Scientist: The target is gamma-glutamyl-putrescine synthetase from Klebsiella, possibly just one domain of it. The binder is a nanobody, modelled against a site of helices and loops.

Target sequence: MKSMRAGGMHIHISMLNNKGENVLVDGDGEDSVLLKRALAGMIDLMPASMALLAPNVNSYRRFQPGMYVPTQASWGHNNRTVALRIPCGERQNHRVEYRVAGADANPYLVMAAIFAGILHGLDNPQLPLQEEVEGNGLEQEGLPFPIRQSDALWEFMQNDHLRERLGERFCHVFHACKHDELLQFERLITETEIEWMLKNA

Starting nanobody: EVQLVESGGGLVQAGGSLRLSCAASGSISSVRVVGWYRQAPGKQRVVVASILSDGITSYSNSVKGRFTISRDNAKNTVYLQMNSLKPEDTAVYYCWLLDYDLNEYWGQGTQVTVSS

In silico complex, binder last:
Amino acid sequence: MKSMRAGGMHIHISMLNNKGENVLVDGDGEDSVLLKRALAGMIDLMPASMALLAPNVNSYRRFQPGMYVPTQASWGHNNRTVALRIPCGERQNHRVEYRVAGADANPYLVMAAIFAGILHGLDNPQLPLQEEVEGNGLEQEGLPFPIRQSDALWEFMQNDHLRERLGERFCHVFHACKHDELLQFERLITETEIEWMLKNA
Amino acid sequence: EVQLVESGGGLVQAGGSLRLSCAASGSISSVRVVGWYRQAPGKQRVVVASILSDGITSYSNSVKGRFTISRDNAKNTVYLQMNSLKPEDTAVYYCWLLDYDLNEYWGQGTQVTVSS
């Protein structure tokens, strides 16, 4: 079996009110309270969302040591080592870049996970927001998200907030399908397994 | 479009109580969330308590058990009952409302000072 690498999919999100105003920036040009609520919600649901963001066994190869992708639910300004980046730019373009999703993910499910996180934060203003990462976010302690599909599928089904927003039936069907795919993958005998068994025989 | 006016702040001794009120110029029964933030000197504004349109309340850990948020939809008023006040609760308290169209509304703030 050849090694495969899944590419990333970075999603940029701005939020506008019904007057067309960007609500992620305040009157002083700084991060708004609403931005911080959205970040808190997205971070809180990110571990449970990983099954949607990285939907295949091979999706998790991009989280290996030495790769340039975040492995913790973190945030920061113009920092490409974090999961949620706030790019520099004009106030009208103030936004969050969600950096965890893979190019192999269904973009509609990725958007559903992102919206679920945003709404979770808006509806739960008491959620804490960890400090912004300054410097190398790959070396910082934070809220880890699962970097193996089996762990991601477990966390996906443990989060009541995510399931309530996505729908119970959808989540159970999605989990059952992906769990079965993982089991089928685990039953395959690979060339590497044969090589290792011959070395040890 | 919605105006929020706080009242009830003041100076109180540690262990005392205050009740903050926030009168809204529009309906608070059909908004996404309404609540209270506070800002201590030199610090960022942080959430204290919130109440959703369906009545679910939430509190920051620093005030849980001591503060109670409530509302009177007929009067379009949100309350914050603050008990067992500590000097750390000294801050400007702001009423805050987020509607379903993502419009935020803030009050002007009311000062709460807790002396030891």

Colleague: The site includes target loop residues M15 to K19 and V23, helical V33 and L34, and the stretch from L122 to Q126. All structures and effects on binding here are computed, not measured. Numbering is sequential along each chain, with no antibody scheme. Each candidate is compared with the parent sequence, the best design so far.

Scientist: What does L102F do in the nanobody's CDR3?

Colleague: It is expected to be a much weaker binder. The leucine nestles against target M15, N17 and V23, while the phenylalanine candidate cannot be placed reliably. The ring may be too bulky for that spot.

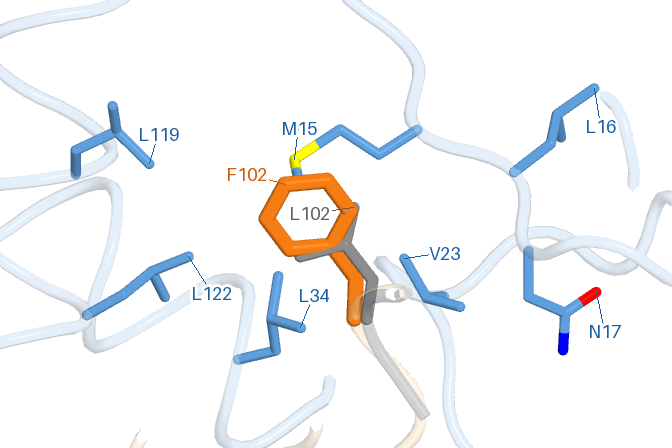
L102F near target M15, N17 and V23, with the old side chain gray, the new one orange and target residues blue. In every panel, a dashed line is a polar contact in that particular model; the description keeps to bonds found in a majority of the models.

Scientist: And L102H?

Colleague: It is predicted to destabilize the complex severely. No dependable binding arrangement emerges, but a polar ring is plausibly a poor substitute for leucine against the nonpolar side chains of target M15 and V23.

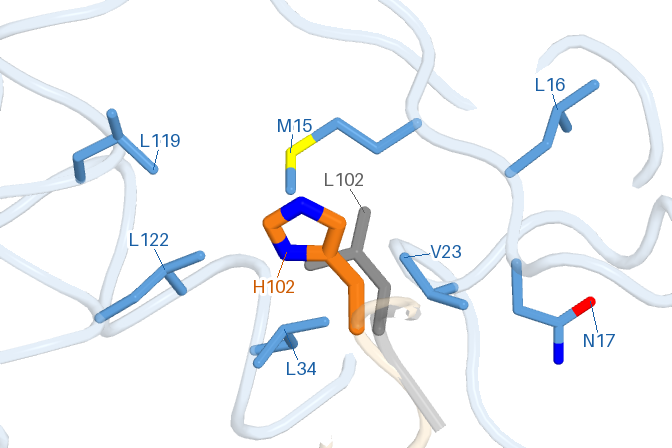
L102H overlaid on the parent pose, near target M15, N17 and V23.

Scientist: What about Y59K in CDR2 together with L102Q?

Colleague: That candidate is a far poorer predicted binder, with an uncertain position on the target. Binder Y59 only grazes target Q126, so a polar amide in leucine's place seems the likelier cause, though the effects cannot be separated.

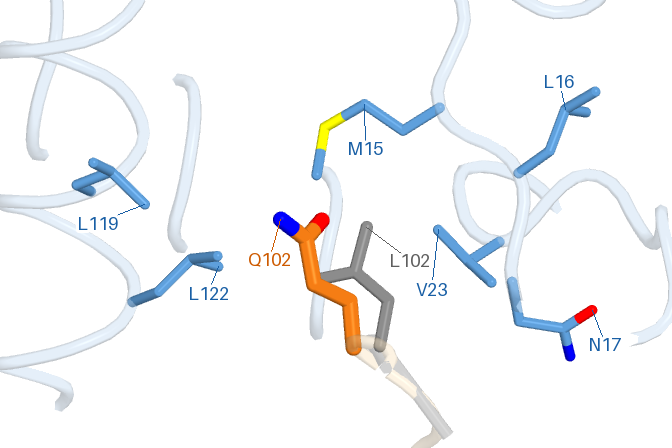
L102Q overlaid on the parent pose, beside target M15, N17 and V23.

Scientist: How does E104M in CDR3 fare?

Colleague: It is predicted to be advantageous, and it joins the parent sequence. Both side chains rest on target L34. Methionine may suit that hydrophobic neighbor better than glutamate does, although the contacts themselves show no difference.

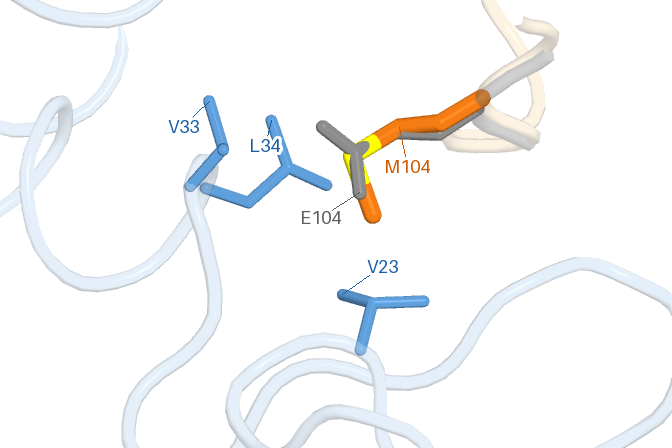
E104M beside target V23, V33 and L34.

Scientist: Suppose D101E is combined with L102F, both in CDR3?

Colleague: The pair is predicted to be very damaging. Binder D101 hydrogen-bonds to target N18, including backbone to backbone, but the new contacts cannot be trusted. Phenylalanine was already harmful alone, so this says little about the longer acid.

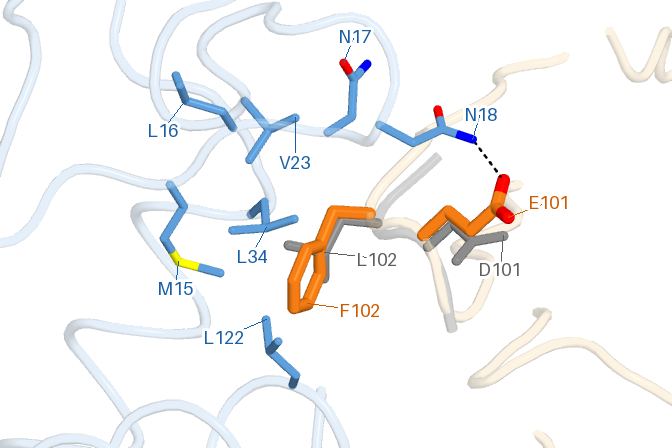
D101E and L102F with target M15, N17, N18 and V23.

Scientist: What about L98M, earlier in that loop?

Colleague: A much weaker binder is expected. Binder L98 lies against target L34, and with methionine the complex is no longer credibly modelled. Both are hydrophobic, so leucine's branched shape may matter.

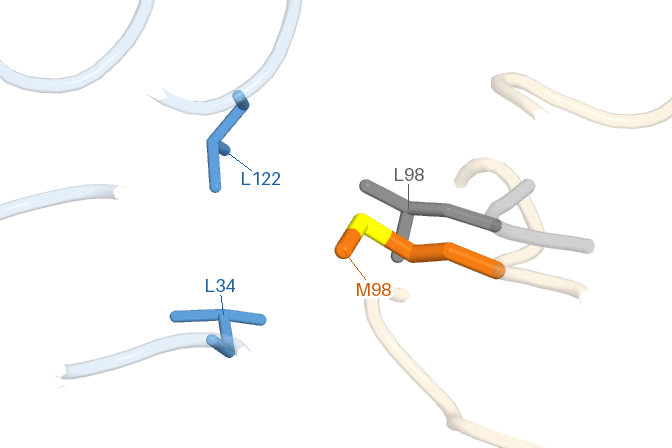
L98M near target L34 and L122.

Scientist: And D101Y with N103V, on either side of binder L102?

Colleague: Together they are predicted to destabilize the complex greatly, leaving its geometry unresolved. In the parent sequence, D101 hydrogen-bonds to target N18, and N103 to target N17 and N18. Valine's side chain cannot form such bonds, but this pair alone cannot show which replacement is responsible.

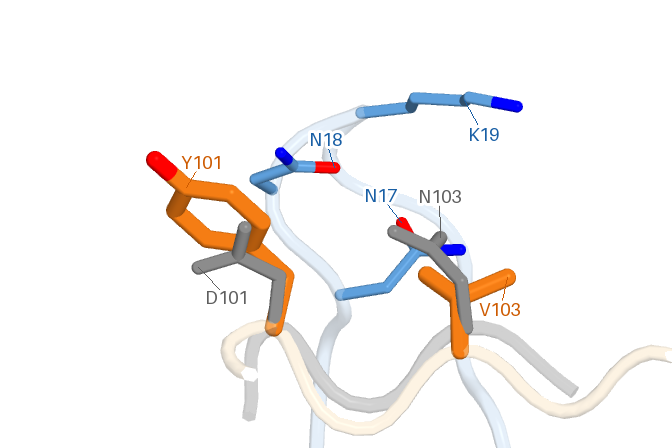
D101Y and N103V overlaid on the parent pose, with target N17, N18 and K19.

Scientist: What happens with S58T in CDR2?

Colleague: It gives a far poorer predicted binder. The serine touches target Q126 and hydrogen-bonds to it, whereas the threonine candidate finds no convincing fit. Branching next to the backbone might crowd that contact.

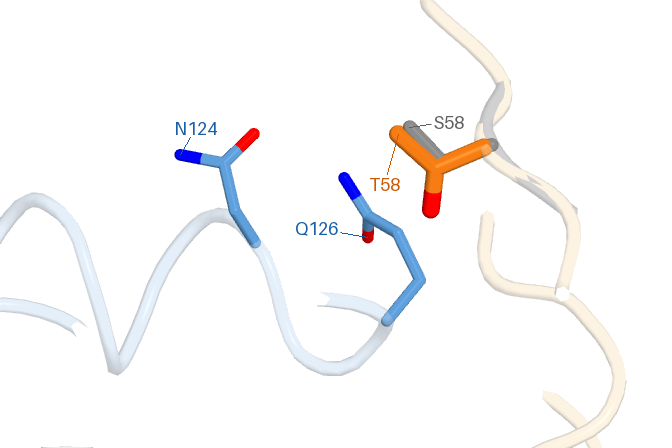
S58T overlaid on the parent pose, near target N124 and Q126.

Scientist: How about L102V in CDR3?

Colleague: Valine is predicted to be highly damaging, and the nanobody's placement becomes doubtful. Though nonpolar, it may be too short to reach target M15, N17 and V23 as leucine does.

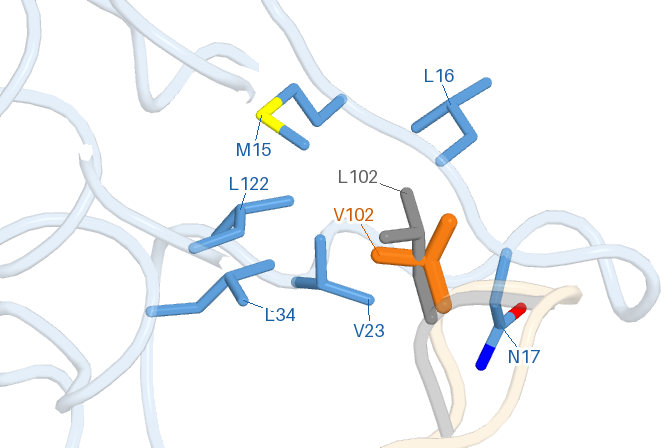
L102V near target M15, N17 and V23.

Scientist: What does L52K do in CDR2?

Colleague: It is expected to be a much stronger binder and becomes the parent sequence, retaining M104. Lysine lies against target D123 as leucine did, and binder V33 now meets that aspartate too. A positive side chain probably complements the acid better than a hydrocarbon does, although no new salt bridge appears.

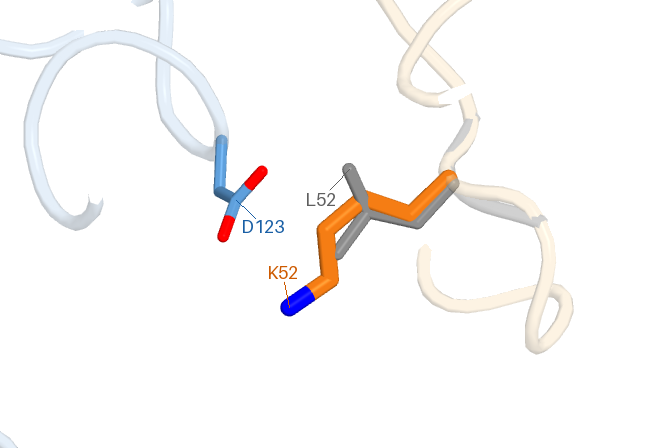
L52K beside target D123.

Scientist: And N103D in CDR3?

Colleague: That is a poorer predicted binder. Aspartate keeps the hydrogen bond to target N17 but loses the one to N18, and binder D101 loses its backbone bond to N18 as well. Asparagine's ability to donate a hydrogen bond may help align the two loops.

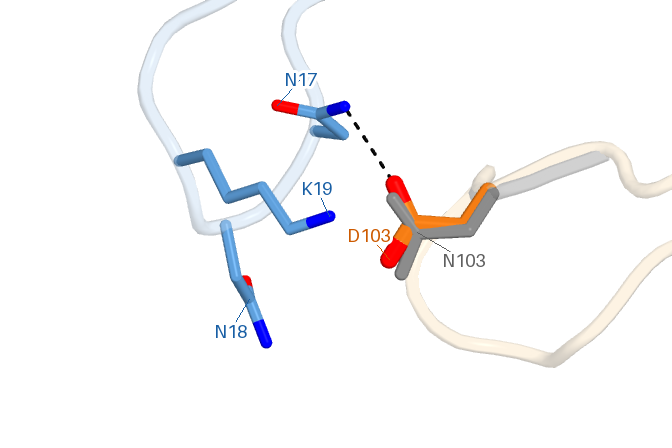
N103D with target N17, N18 and K19.

Scientist: What about nearby D101S?

Colleague: It is predicted to be tolerated, with no real gain, so the parent sequence stays. Serine preserves the hydrogen bonding and packing with target N18, suggesting that the negative charge is dispensable.

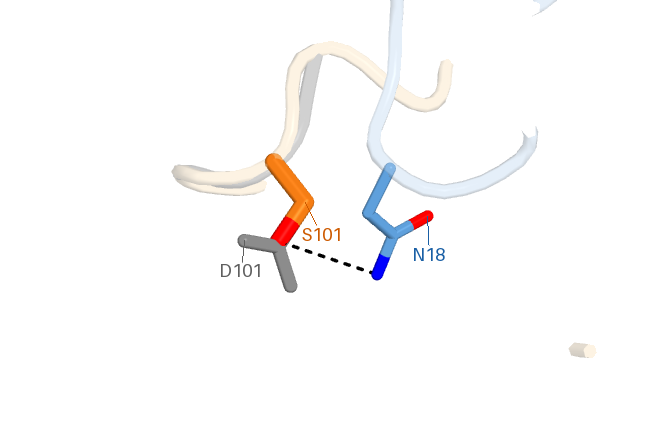
D101S beside target N18.

Scientist: How does S58N in CDR2 compare?

Colleague: Predicted binding is essentially unchanged, and serine is kept. Asparagine also touches and hydrogen-bonds to target Q126. It is larger than serine but branches farther out than threonine, so shape may count for more than size here.

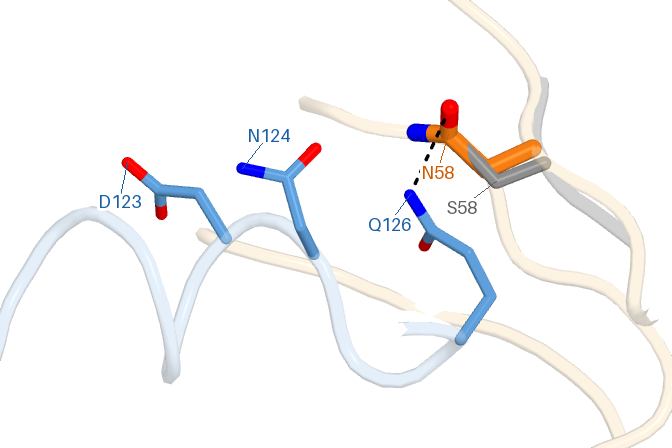
S58N near target D123, N124 and Q126.

Scientist: What about R32H in CDR1?

Colleague: It is predicted to destabilize the complex sharply. Arginine presses against target L122 and D123 and forms a salt bridge with the latter. Histidine makes only a hydrogen bond to D123, and binder V33 loses contact with that residue. Shorter and mostly neutral, histidine probably lacks both the reach and the charge.

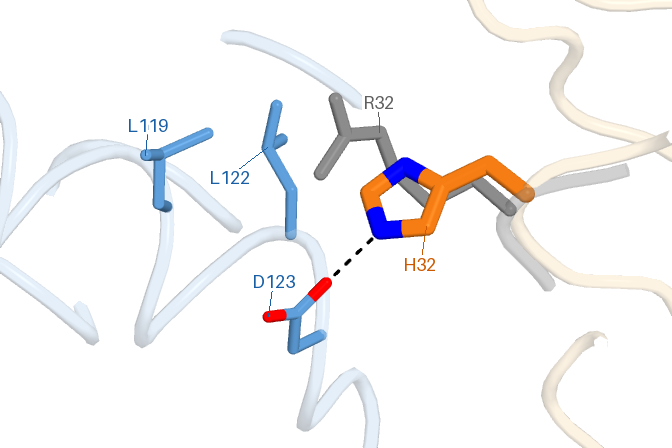
R32H with target L119, L122 and D123.

Scientist: And L98N with N103L in CDR3?

Colleague: This candidate is expected to be a far weaker binder, and its modelled arrangement is unreliable. A polar amide replaces the leucine facing target L34 and L122, while a hydrocarbon replaces the amide bonded to target N17 and N18. Either mismatch could be responsible.

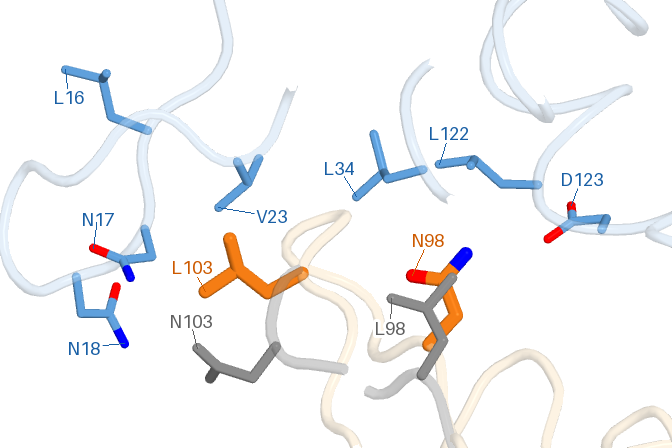
L98N and N103L among target N17, N18, L34 and L122.

Scientist: What does D101Y do by itself?

Colleague: It is predicted to be tolerated, about level with the parent sequence, and is not carried forward. Tyrosine still leans on target N18 but loses the hydrogen bonds, and binder Y37 parts from target V33. This points toward N103V as the trouble in the earlier pair, though the parent sequence has since changed.

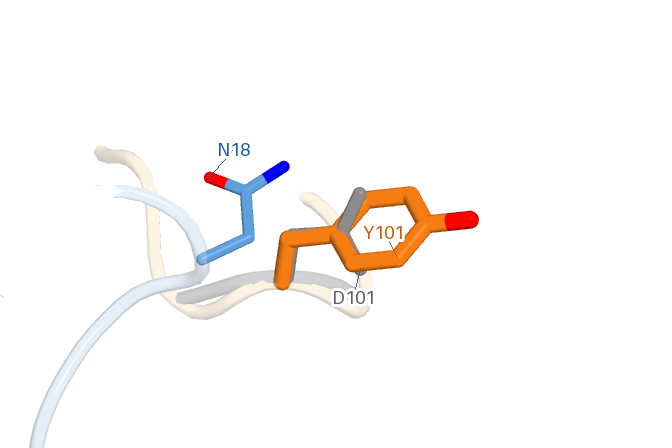
D101Y beside target N18.

Scientist: How about K52R in CDR2 with M104D in CDR3?

Colleague: The combination is predicted to stabilize the complex, and both replacements enter the parent sequence. Arginine keeps lysine's contact with target D123 but comes near the similarly charged target R165. Methionine lay against target V33 and L34, whereas aspartate only brushes L34. These contacts do not explain the gain, and neither replacement can take the credit alone.

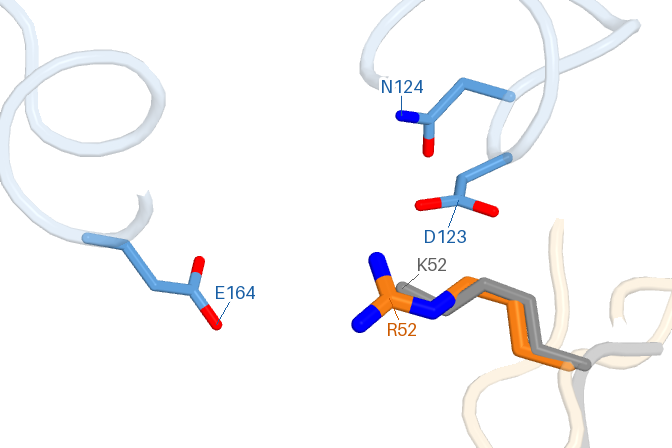
K52R near target D123, N124 and E164.

Scientist: And S50T in CDR2?

Colleague: It is predicted to be neutral, so serine stays. Either residue sits against target P125, and the extra methyl group seems to add little.

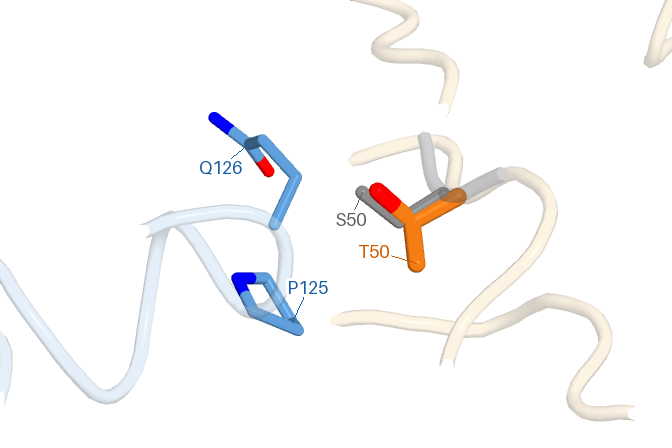
S50T beside target P125 and Q126.

Scientist: Which design comes out best overall?

Colleague: The one carrying L52R and E104D relative to the start, reached by way of K52 and M104. It is a far better predicted binder than the starting nanobody, with a confidently modelled interface.

Its sequence: EVQLVESGGGLVQAGGSLRLSCAASGSISSVRVVGWYRQAPGKQRVVVASIRSDGITSYSNSVKGRFTISRDNAKNTVYLQMNSLKPEDTAVYYCWLLDYDLNDYWGQGTQVTVSS

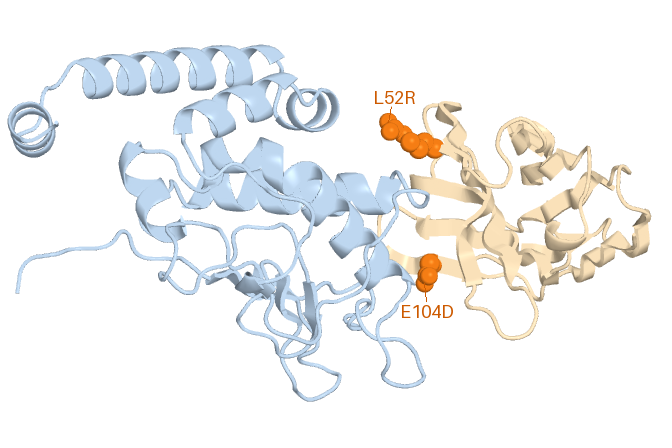
The whole final complex, with the target pale blue, the nanobody pale orange and the side chains from L52R and E104D as orange spheres.

Scientist: So what does this target want from a binder?

Colleague: The predictions favor long, positive side chains around target D123: arginine at binder position 32 for the salt bridge, and lysine or arginine at 52. In CDR3 they favor leucine at 98 against target L34 and L122, leucine at 102 against target M15, N17 and V23, and asparagine at 103 to hydrogen-bond with target N17 and N18. Binder V33, V47, S50 and W96 cover target P125, while serine or asparagine at 58 meets target Q126.

There is more freedom at binder position 101, which accepts serine or tyrosine, and at 50, which accepts threonine. Position 104 shows no simple preference, since methionine helps alone but the best design has aspartate. The predictions argue against histidine at 32, threonine at 58, methionine at 98, aspartate at 103, and rings or a shorter side chain at 102.